Researcher: The target is a glutaredoxin domain-containing protein from Acrobeloides nanus: MFYLKISAGLFGLLSIINLTYGLKCPKISPCISPEDKSLRKEIDIAVKNHTVTVFSRTTCPFSKRVKAILRDNYHIKDLFIVEIDLHENMCGMLDCLNAESGIHTVPQVFVSGKFLGNHDIIKKLFESGLLDEILVDAKAI

The starting nanobody is: QVQLQESGGGLVQAGGSLRLSCAASGNSNLLAIMGWYRQAPGKEREFVAAITWWGSTNYADSVKGRFTISRDNAKNTVYLQMNSLKPEDTAVYYCASLSVGYWGQGTQVTVSS

The two are predicted to dock like this:
């Protein structure tokens, strides 16, 4: 059961049918050990080398909405999207992201290396106009 | 992981000033959006002010012009300068990292008439 509504119109039917992330992972993580650096390094490179980085799953409705907010409303000069469901070790990637952000879900948005938020936070920032200000201040637009 | 510790609360007469501090420890990458909230007895927690890592601020209408949020990113510390305090500002004030939903323990501010 879920209560997510994006629109009362056409997209509401898709939201009602099934809004699972489709991610059921065991709690095995390369990031549990402080010595496992390969997935952590991959994440660090993505967030440090790009002004805006989004960790996403291609099939996740929340990930799709965050990407749409960013793509449809802004000309972000350096937007980097990492689709973790296309990564060979998606569960390890999520565990490493959890170590970075404290959440084990996608989407996760980073701006200039700082964790900005998940879908709910990005939506609130967008609706309040604060996302516009953050992107300007970070020189992402 | 981030831990947030508020300080600077206390008793002050109406018209007075207080400066609250919020010291953050842990991963500074989780401090992108910091805020102050407050909760008076019998009321819901309400937004007071927020500040981004890059300096943009937002204030509740009830505190605009009287409160100033600021931050020192080198110290991982957020401040709330509270001027022209009123008895209705009496509350427990909480620091939060809004990006990750972490909250401090709170500090009591009491404004006597």
């Amino acid at each position: 059961m879920f209560y997510l509504k994006i629109s009362a119109g056409l997209f509401g039917l898709l939201s009602i049918i099934n809004l699972t992330y489709g991610l059921k992972c065991p709690k095995i993580s390369p990031c549990i050990s402080p010595e496992d650096k390969s997935l952590r390094k991959e994440i660090d490179i993505a967030v440090k080398n790009h002004t805006v980085t989004v960790f996403s799953r291609t099939t996740c409705p929340f990930s799709k909405r965050v990407k749409a907010i960013l793509r449809d409303n802004y000309h972000i000069k350096d937007l980097f999207i990492v689709e973790i469901d296309l990564h060979e070790n998606m569960c390890g990637m999520l565990d490493c992201l959890n170590a970075e952000s404290g959440i084990h879900t996608v989407p996760q948005v980073f701006v200039s290396g700082k964790f900005l938020g998940n879908h709910d936070i990005i939506k609130k920032l967008f609706e309040s106009g604060l996302l516009d200000e953050i992107l300007v201040d970070a020189k992402a637009i | 992981q981030v831990q947030l510790q508020e300080s600077g609360g206390g008793l002050v007469q109406a018209g007075g000033s207080l400066r609250l501090s919020c010291a953050a420890s842990g991963n500074s990458n989780l401090l992108a959006i910091m805020g102050w909230y407050r909760q008076a007895p019998g009321k819901e927690r309400e937004f007071v002010a927020a500040i981004t890592w890059w300096g943009s601020t937002n204030y509740a209408d009830s505190v605009k012009g009287r409160f100033t949020i600021s931050r020192d990113n080198a110290k991982n510390t957020v401040y709330l300068q509270m001027n022209s305090l009123k008895p209705e500002d009496t509350a427990v004030y909480y620091c939060a990292s809004l990006s990750v939903g972490y909250w401090g323990q709170g500090t009591q501010v009491t404004v006597s008439s």

How does it sit?

Modeller: Structures and binding outcomes here are computed estimates, never measured, and numbering is sequential along each chain. Binder N29 and S99 hydrogen-bond to the backbone of the target strand around F115 and L116. Binder I33 rests against target L116 and L125, while W54 contacts V111, K114, I134, D137 and A138.

Researcher: Take L to Y at position 30, L to I at 98 and V to T at 100. L30 and V100 contact target F115, L30 also S101, and L98 grazes I121. Would this design improve binding?

Modeller: Yes, a predicted improvement, making it the reference. Y30 adds target E100 and F110, I98 meets F11, and T100 keeps F115. Broader packing may help, though no swap is isolated.

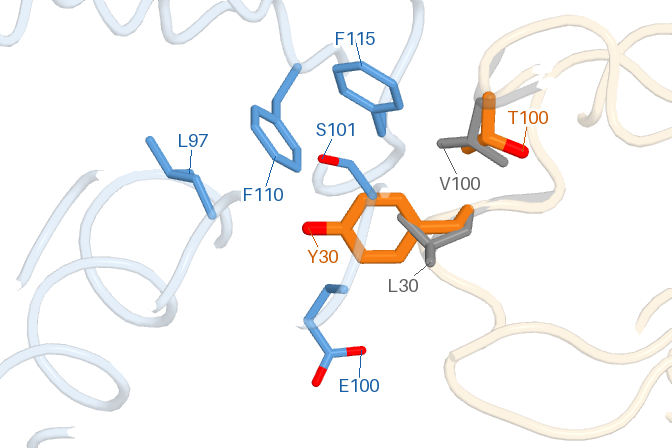
L to Y at 30 and V to T at 100 near target S101 and F115, with old side chains gray, new ones orange and target residues blue. Each close-up shows one of several predicted models, with close polar atoms joined by dashes; a bond that most other predictions lack is treated as absent in the text.

Researcher: A to L at position 32, where alanine skims target K114 and F115: which way does binding move?

Modeller: Sharply downward in the prediction, with no reliable pose. Leucine probably needs more room than the strand leaves.

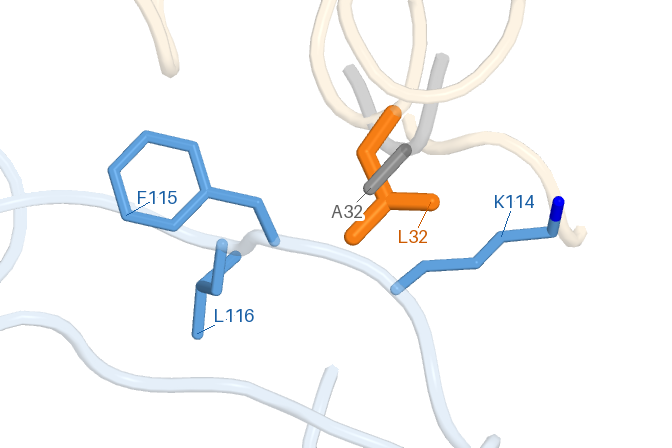
A to L at 32 beside target K114, F115 and L116.

Researcher: I98 lies against target F11. Is I to K at position 98 a downgrade?

Modeller: Yes, a large predicted downgrade. Lysine only brushes target I121, and binder N29 loses its bond to K114. Charge likely suits this greasy patch poorly.

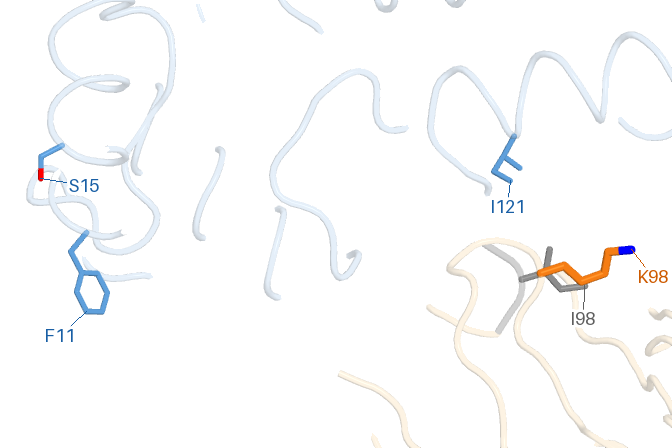
I to K at 98 near target F11 and I121.

Researcher: Consider Y to T at position 59 and S to R at 99. Y59 grazes target A8, and S99 bonds to the strand. Does affinity fall?

Modeller: Yes, predicted affinity falls steeply, and no dependable pose emerges. Arginine may crowd the strand, but the swaps aren't separated.

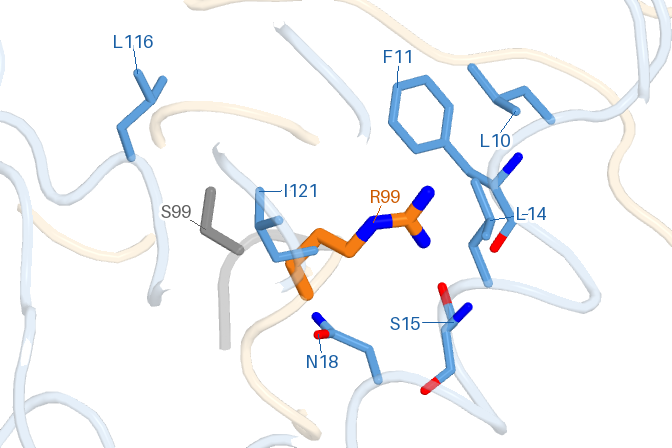
S to R at 99, overlaid on the earlier pose near target L116 and I121.

Researcher: Now S to G at position 28, N to F at 29 and I to Q at 33. S28 skims target K114, N29 bonds to G113, K114 and F115, and I33 contacts L116 and L125. An improvement?

Modeller: No, a major predicted setback, without a trustworthy pose. Phenylalanine cannot make asparagine's side-chain bonds, and glutamine brings polarity to the target's leucines. Either could matter.

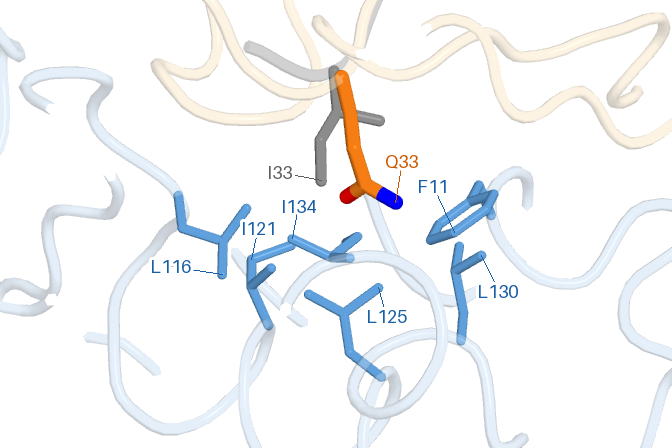
I to Q at 33, overlaid on the earlier pose near target L116 and L125.

Researcher: What direction for S to D at both positions 56 and 99? S56 bonds to target D137, and S99 to the strand.

Modeller: Far downward, by the prediction, with placement uncertain. One aspartate would face a like charge and the other could be buried against backbone, both plausibly costly.

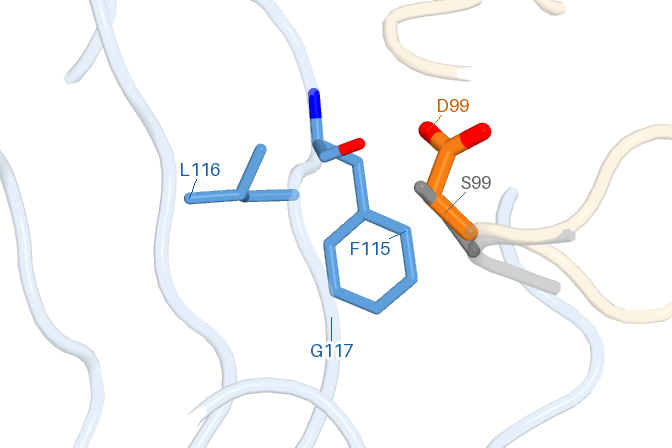
S to D at 99, overlaid on the earlier pose near target F115 and L116.

Researcher: Take Y to W at position 30, S to E at 99 and Y to R at 102. Y30 contacts target E100, S101, F110 and F115, S99 holds the strand, and Y102 skims E100 through G102. A downgrade?

Modeller: Yes, a severe one in the modelling, with no settled pose. Losing serine 99 is again a suspect, though the other swaps may contribute.

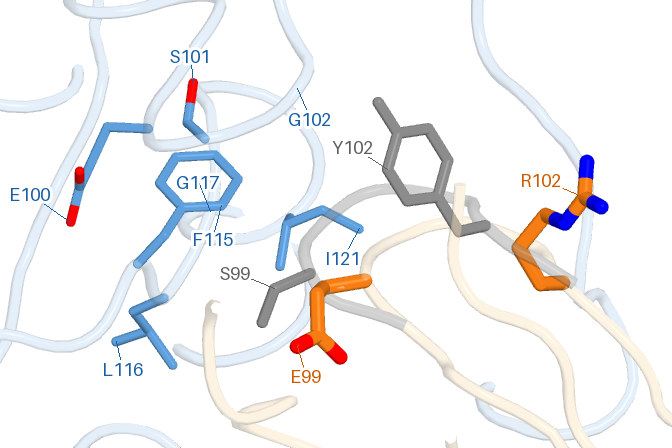
S to E at 99 and Y to R at 102 near target E100, F115 and L116.

Researcher: Do N to K at position 27, Y to F at 30 and I to F at 98 reduce affinity? N27 bonds to target E100, Y30 spans E100 to F115, and I98 touches F11.

Modeller: Yes, predicted affinity drops greatly, and the pose shifts. K27 forms a salt bridge with target E100 but approaches positive R40. F30 loses F110 and F115, and F98 loses F11. The bridge apparently cannot offset these costs.

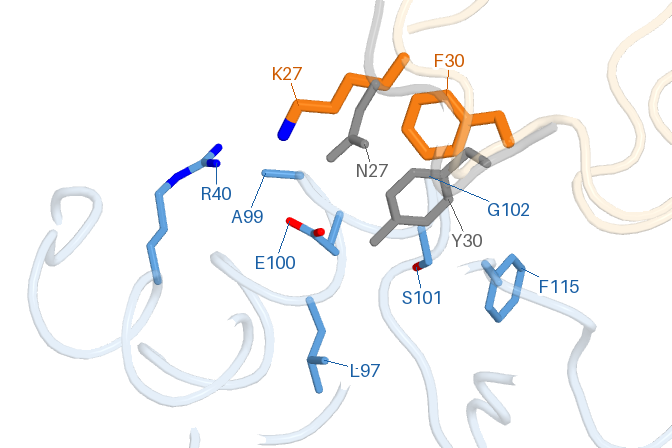
Y to F at 30 and N to K at 27 near target R40, E100 and F115.

Researcher: T100 rests on target F115. Would T to Y at position 100 improve on the reference?

Modeller: No, a large computed setback, with no credible pose. The ring is probably too bulky here.

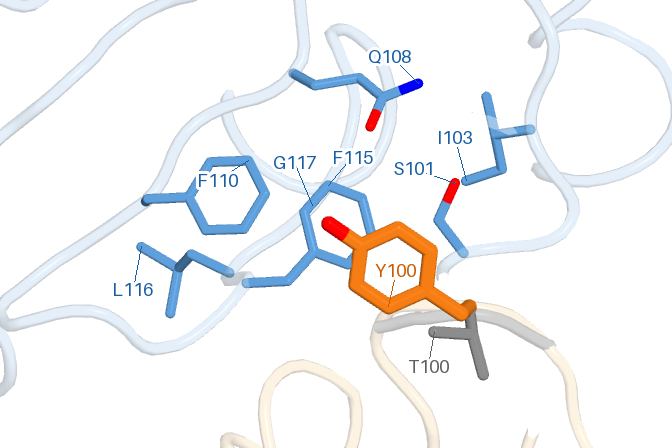
T to Y at 100, overlaid on the earlier pose near target S101 and F115.

Researcher: Y102 only brushes target E100, S101 and G102. Which way does Y to Q at position 102 send binding?

Modeller: Upward in the prediction, so this becomes the reference. Q102 has no persistent contact, while binder N29 gains packing against target K114 and T52 against L130. Removing the ring may help the loops settle, but the contacts don't establish why.

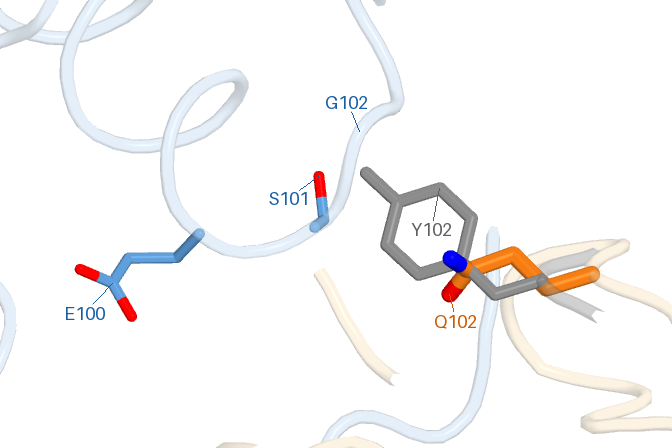
Y to Q at 102 near target E100, S101 and G102.

Researcher: Are Y to S at position 30 and I to V at 98 a downgrade? Y30 keeps its broad contact, and I98 now rests on target I121.

Modeller: Yes, a predicted downgrade. The pose moves, S30 bonds to target E100's backbone, and V98 just grazes F11 and I121. Both smaller side chains surrender packing, which may explain it.

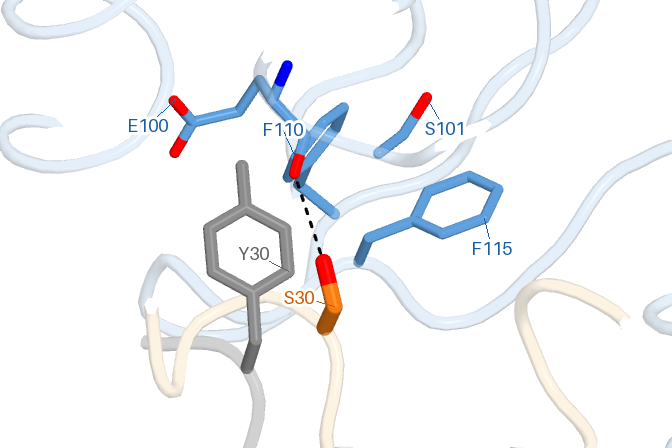
Y to S at 30 near target E100, S101 and F115.

Researcher: Consider N to L at position 29, Y to H at 30 and S to T at 99. All three originals contact target F115, and N29 also bonds to K114. Does affinity decrease?

Modeller: Yes, predicted affinity decreases sharply, and the pose is unresolved. Altering both strand-bonding residues together could be responsible.

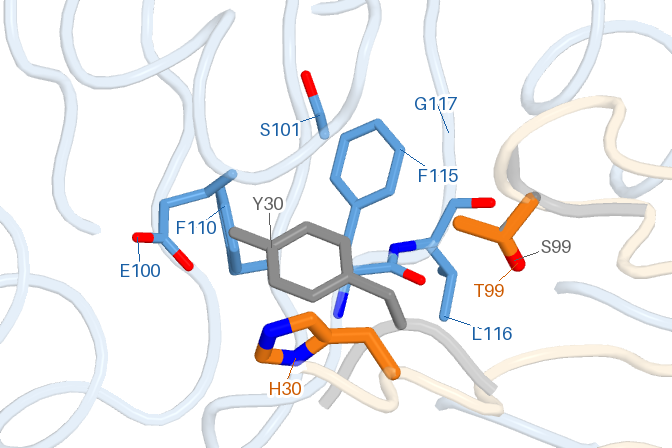
S to T at 99 and Y to H at 30, overlaid on the earlier pose near target F115 and L116.

Researcher: Would N to T at position 27, T to Y at 57 and I to M at 98 help? N27 bonds to target E100, T57 skims L130 and E133, and I98 contacts I121.

Modeller: No, a heavy predicted setback. In a shifted pose, Y57 gains a backbone bond to target L4, but T27 loses E100 and M98 makes only glancing contact. Binder N29 also releases K114 and Y30 releases F115, losses that likely outweigh the gain.

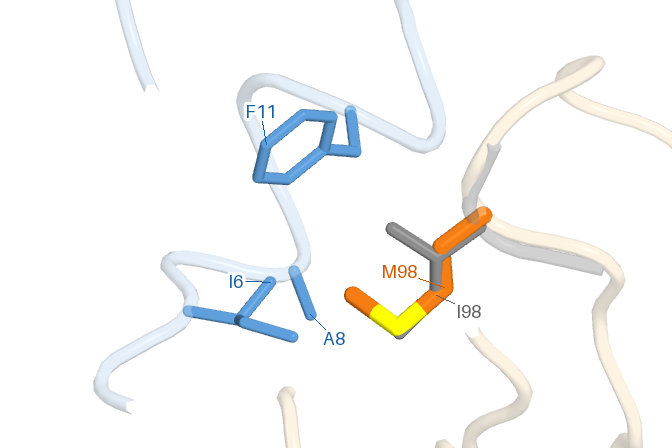
I to M at 98 near target I6, A8 and F11.

Researcher: What direction for Y to Q at position 30 and T to N at 100? Both originals contact target F115, and Y30 also E100, S101 and F110.

Modeller: Upward, as predicted, giving a new reference. The pose shifts. Q30 bonds to target E100's backbone and packs against E100 and S101, while N100 bonds to S101's backbone and keeps F115. Binder N27 and N29 also gain bonds to E100. Amides seem suited to this exposed backbone, though neither swap earns credit alone.

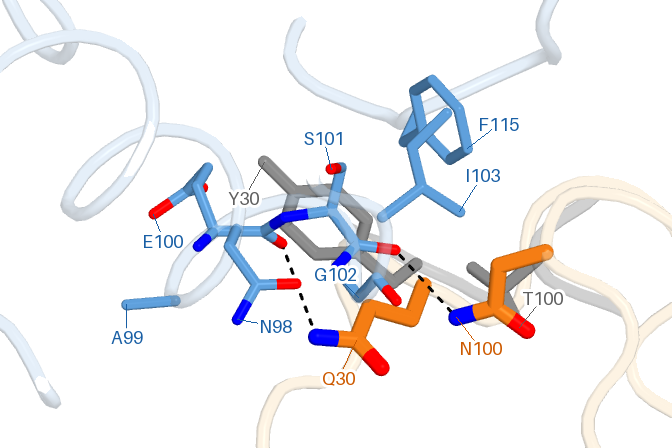
Y to Q at 30 and T to N at 100 near target E100, S101 and F115.

Researcher: I98 now only grazes target I121. Is I to N at position 98 a downgrade?

Modeller: Yes, a large predicted one. The binder repositions, and N98 bonds to the backbone of target F115 and L116 while binder S99 loses those bonds. Asparagine appears to displace the existing anchor.

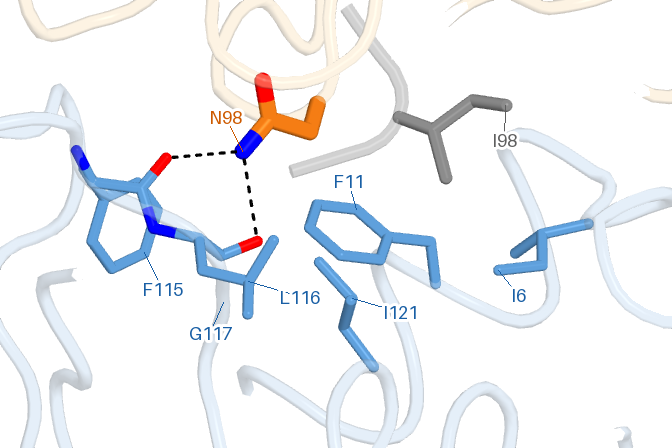
I to N at 98 near target F115, L116 and I121.

Researcher: S99 bonds to and packs against target F115 and L116. Does S to T at position 99 alone reduce affinity?

Modeller: Yes, expected affinity falls greatly. T99 keeps only packing against target L116, the pose shifts, and binder Q30 loses its bond to E100. Even an extra methyl seems too much here.

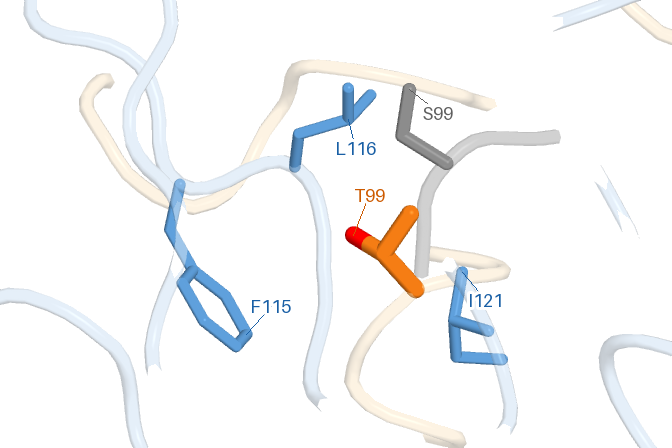
S to T at 99 beside target F115 and L116.

Researcher: Would I to P at position 98 and N to K at 100 improve things? I98 skims target I121, and N100 bonds to S101 and touches F115.

Modeller: No, a major predicted setback, with no convincing pose. Proline may distort the loop beside binder S99, and lysine may not fit where asparagine does.

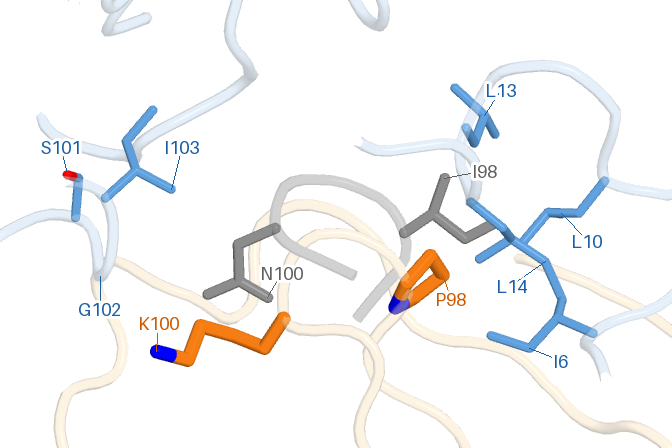
N to K at 100 and I to P at 98 near target L10, L14 and S101.

Researcher: Which design is best overall, and what does this target want?

Modeller: The best carries Q30, I98, N100 and Q102. It has a confidently modelled interface and is predicted to bind far better than the start: QVQLQESGGGLVQAGGSLRLSCAASGNSNQLAIMGWYRQAPGKEREFVAAITWWGSTNYADSVKGRFTISRDNAKNTVYLQMNSLKPEDTAVYYCASISNGQWGQGTQVTVSS

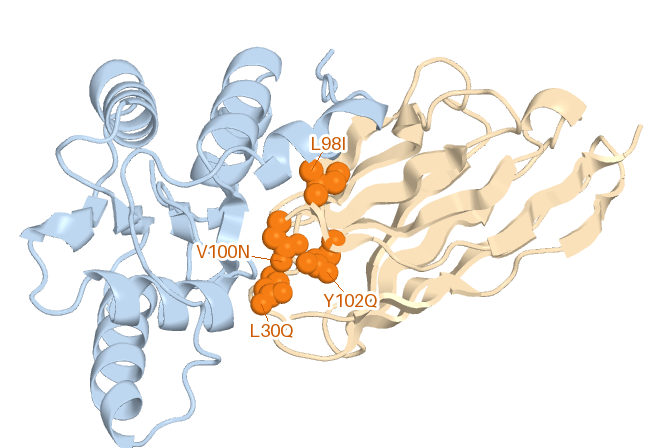
The final complex, with the target pale blue, the binder pale orange and side chains differing from the start as orange spheres.

Modeller: The predictions favor hydrogen bonds to the target strand at K114 through L116, from binder asparagine 29 and especially serine 99. They favor neutral amides at binder positions 27, 30 and 100, facing the backbone of target E100 and S101. Binder I33, T52 and W54 cover the hydrophobic surface around target L116, L125, L130 and I134, while S56 bonds to E133 and D137, although 52 and 54 are never varied.

Keep binder position 32 small, retain isoleucine at 98, and prefer glutamine to tyrosine at 102. Avoid a large ring at 100, lysine or asparagine at 98, and anything bulkier than serine at 99.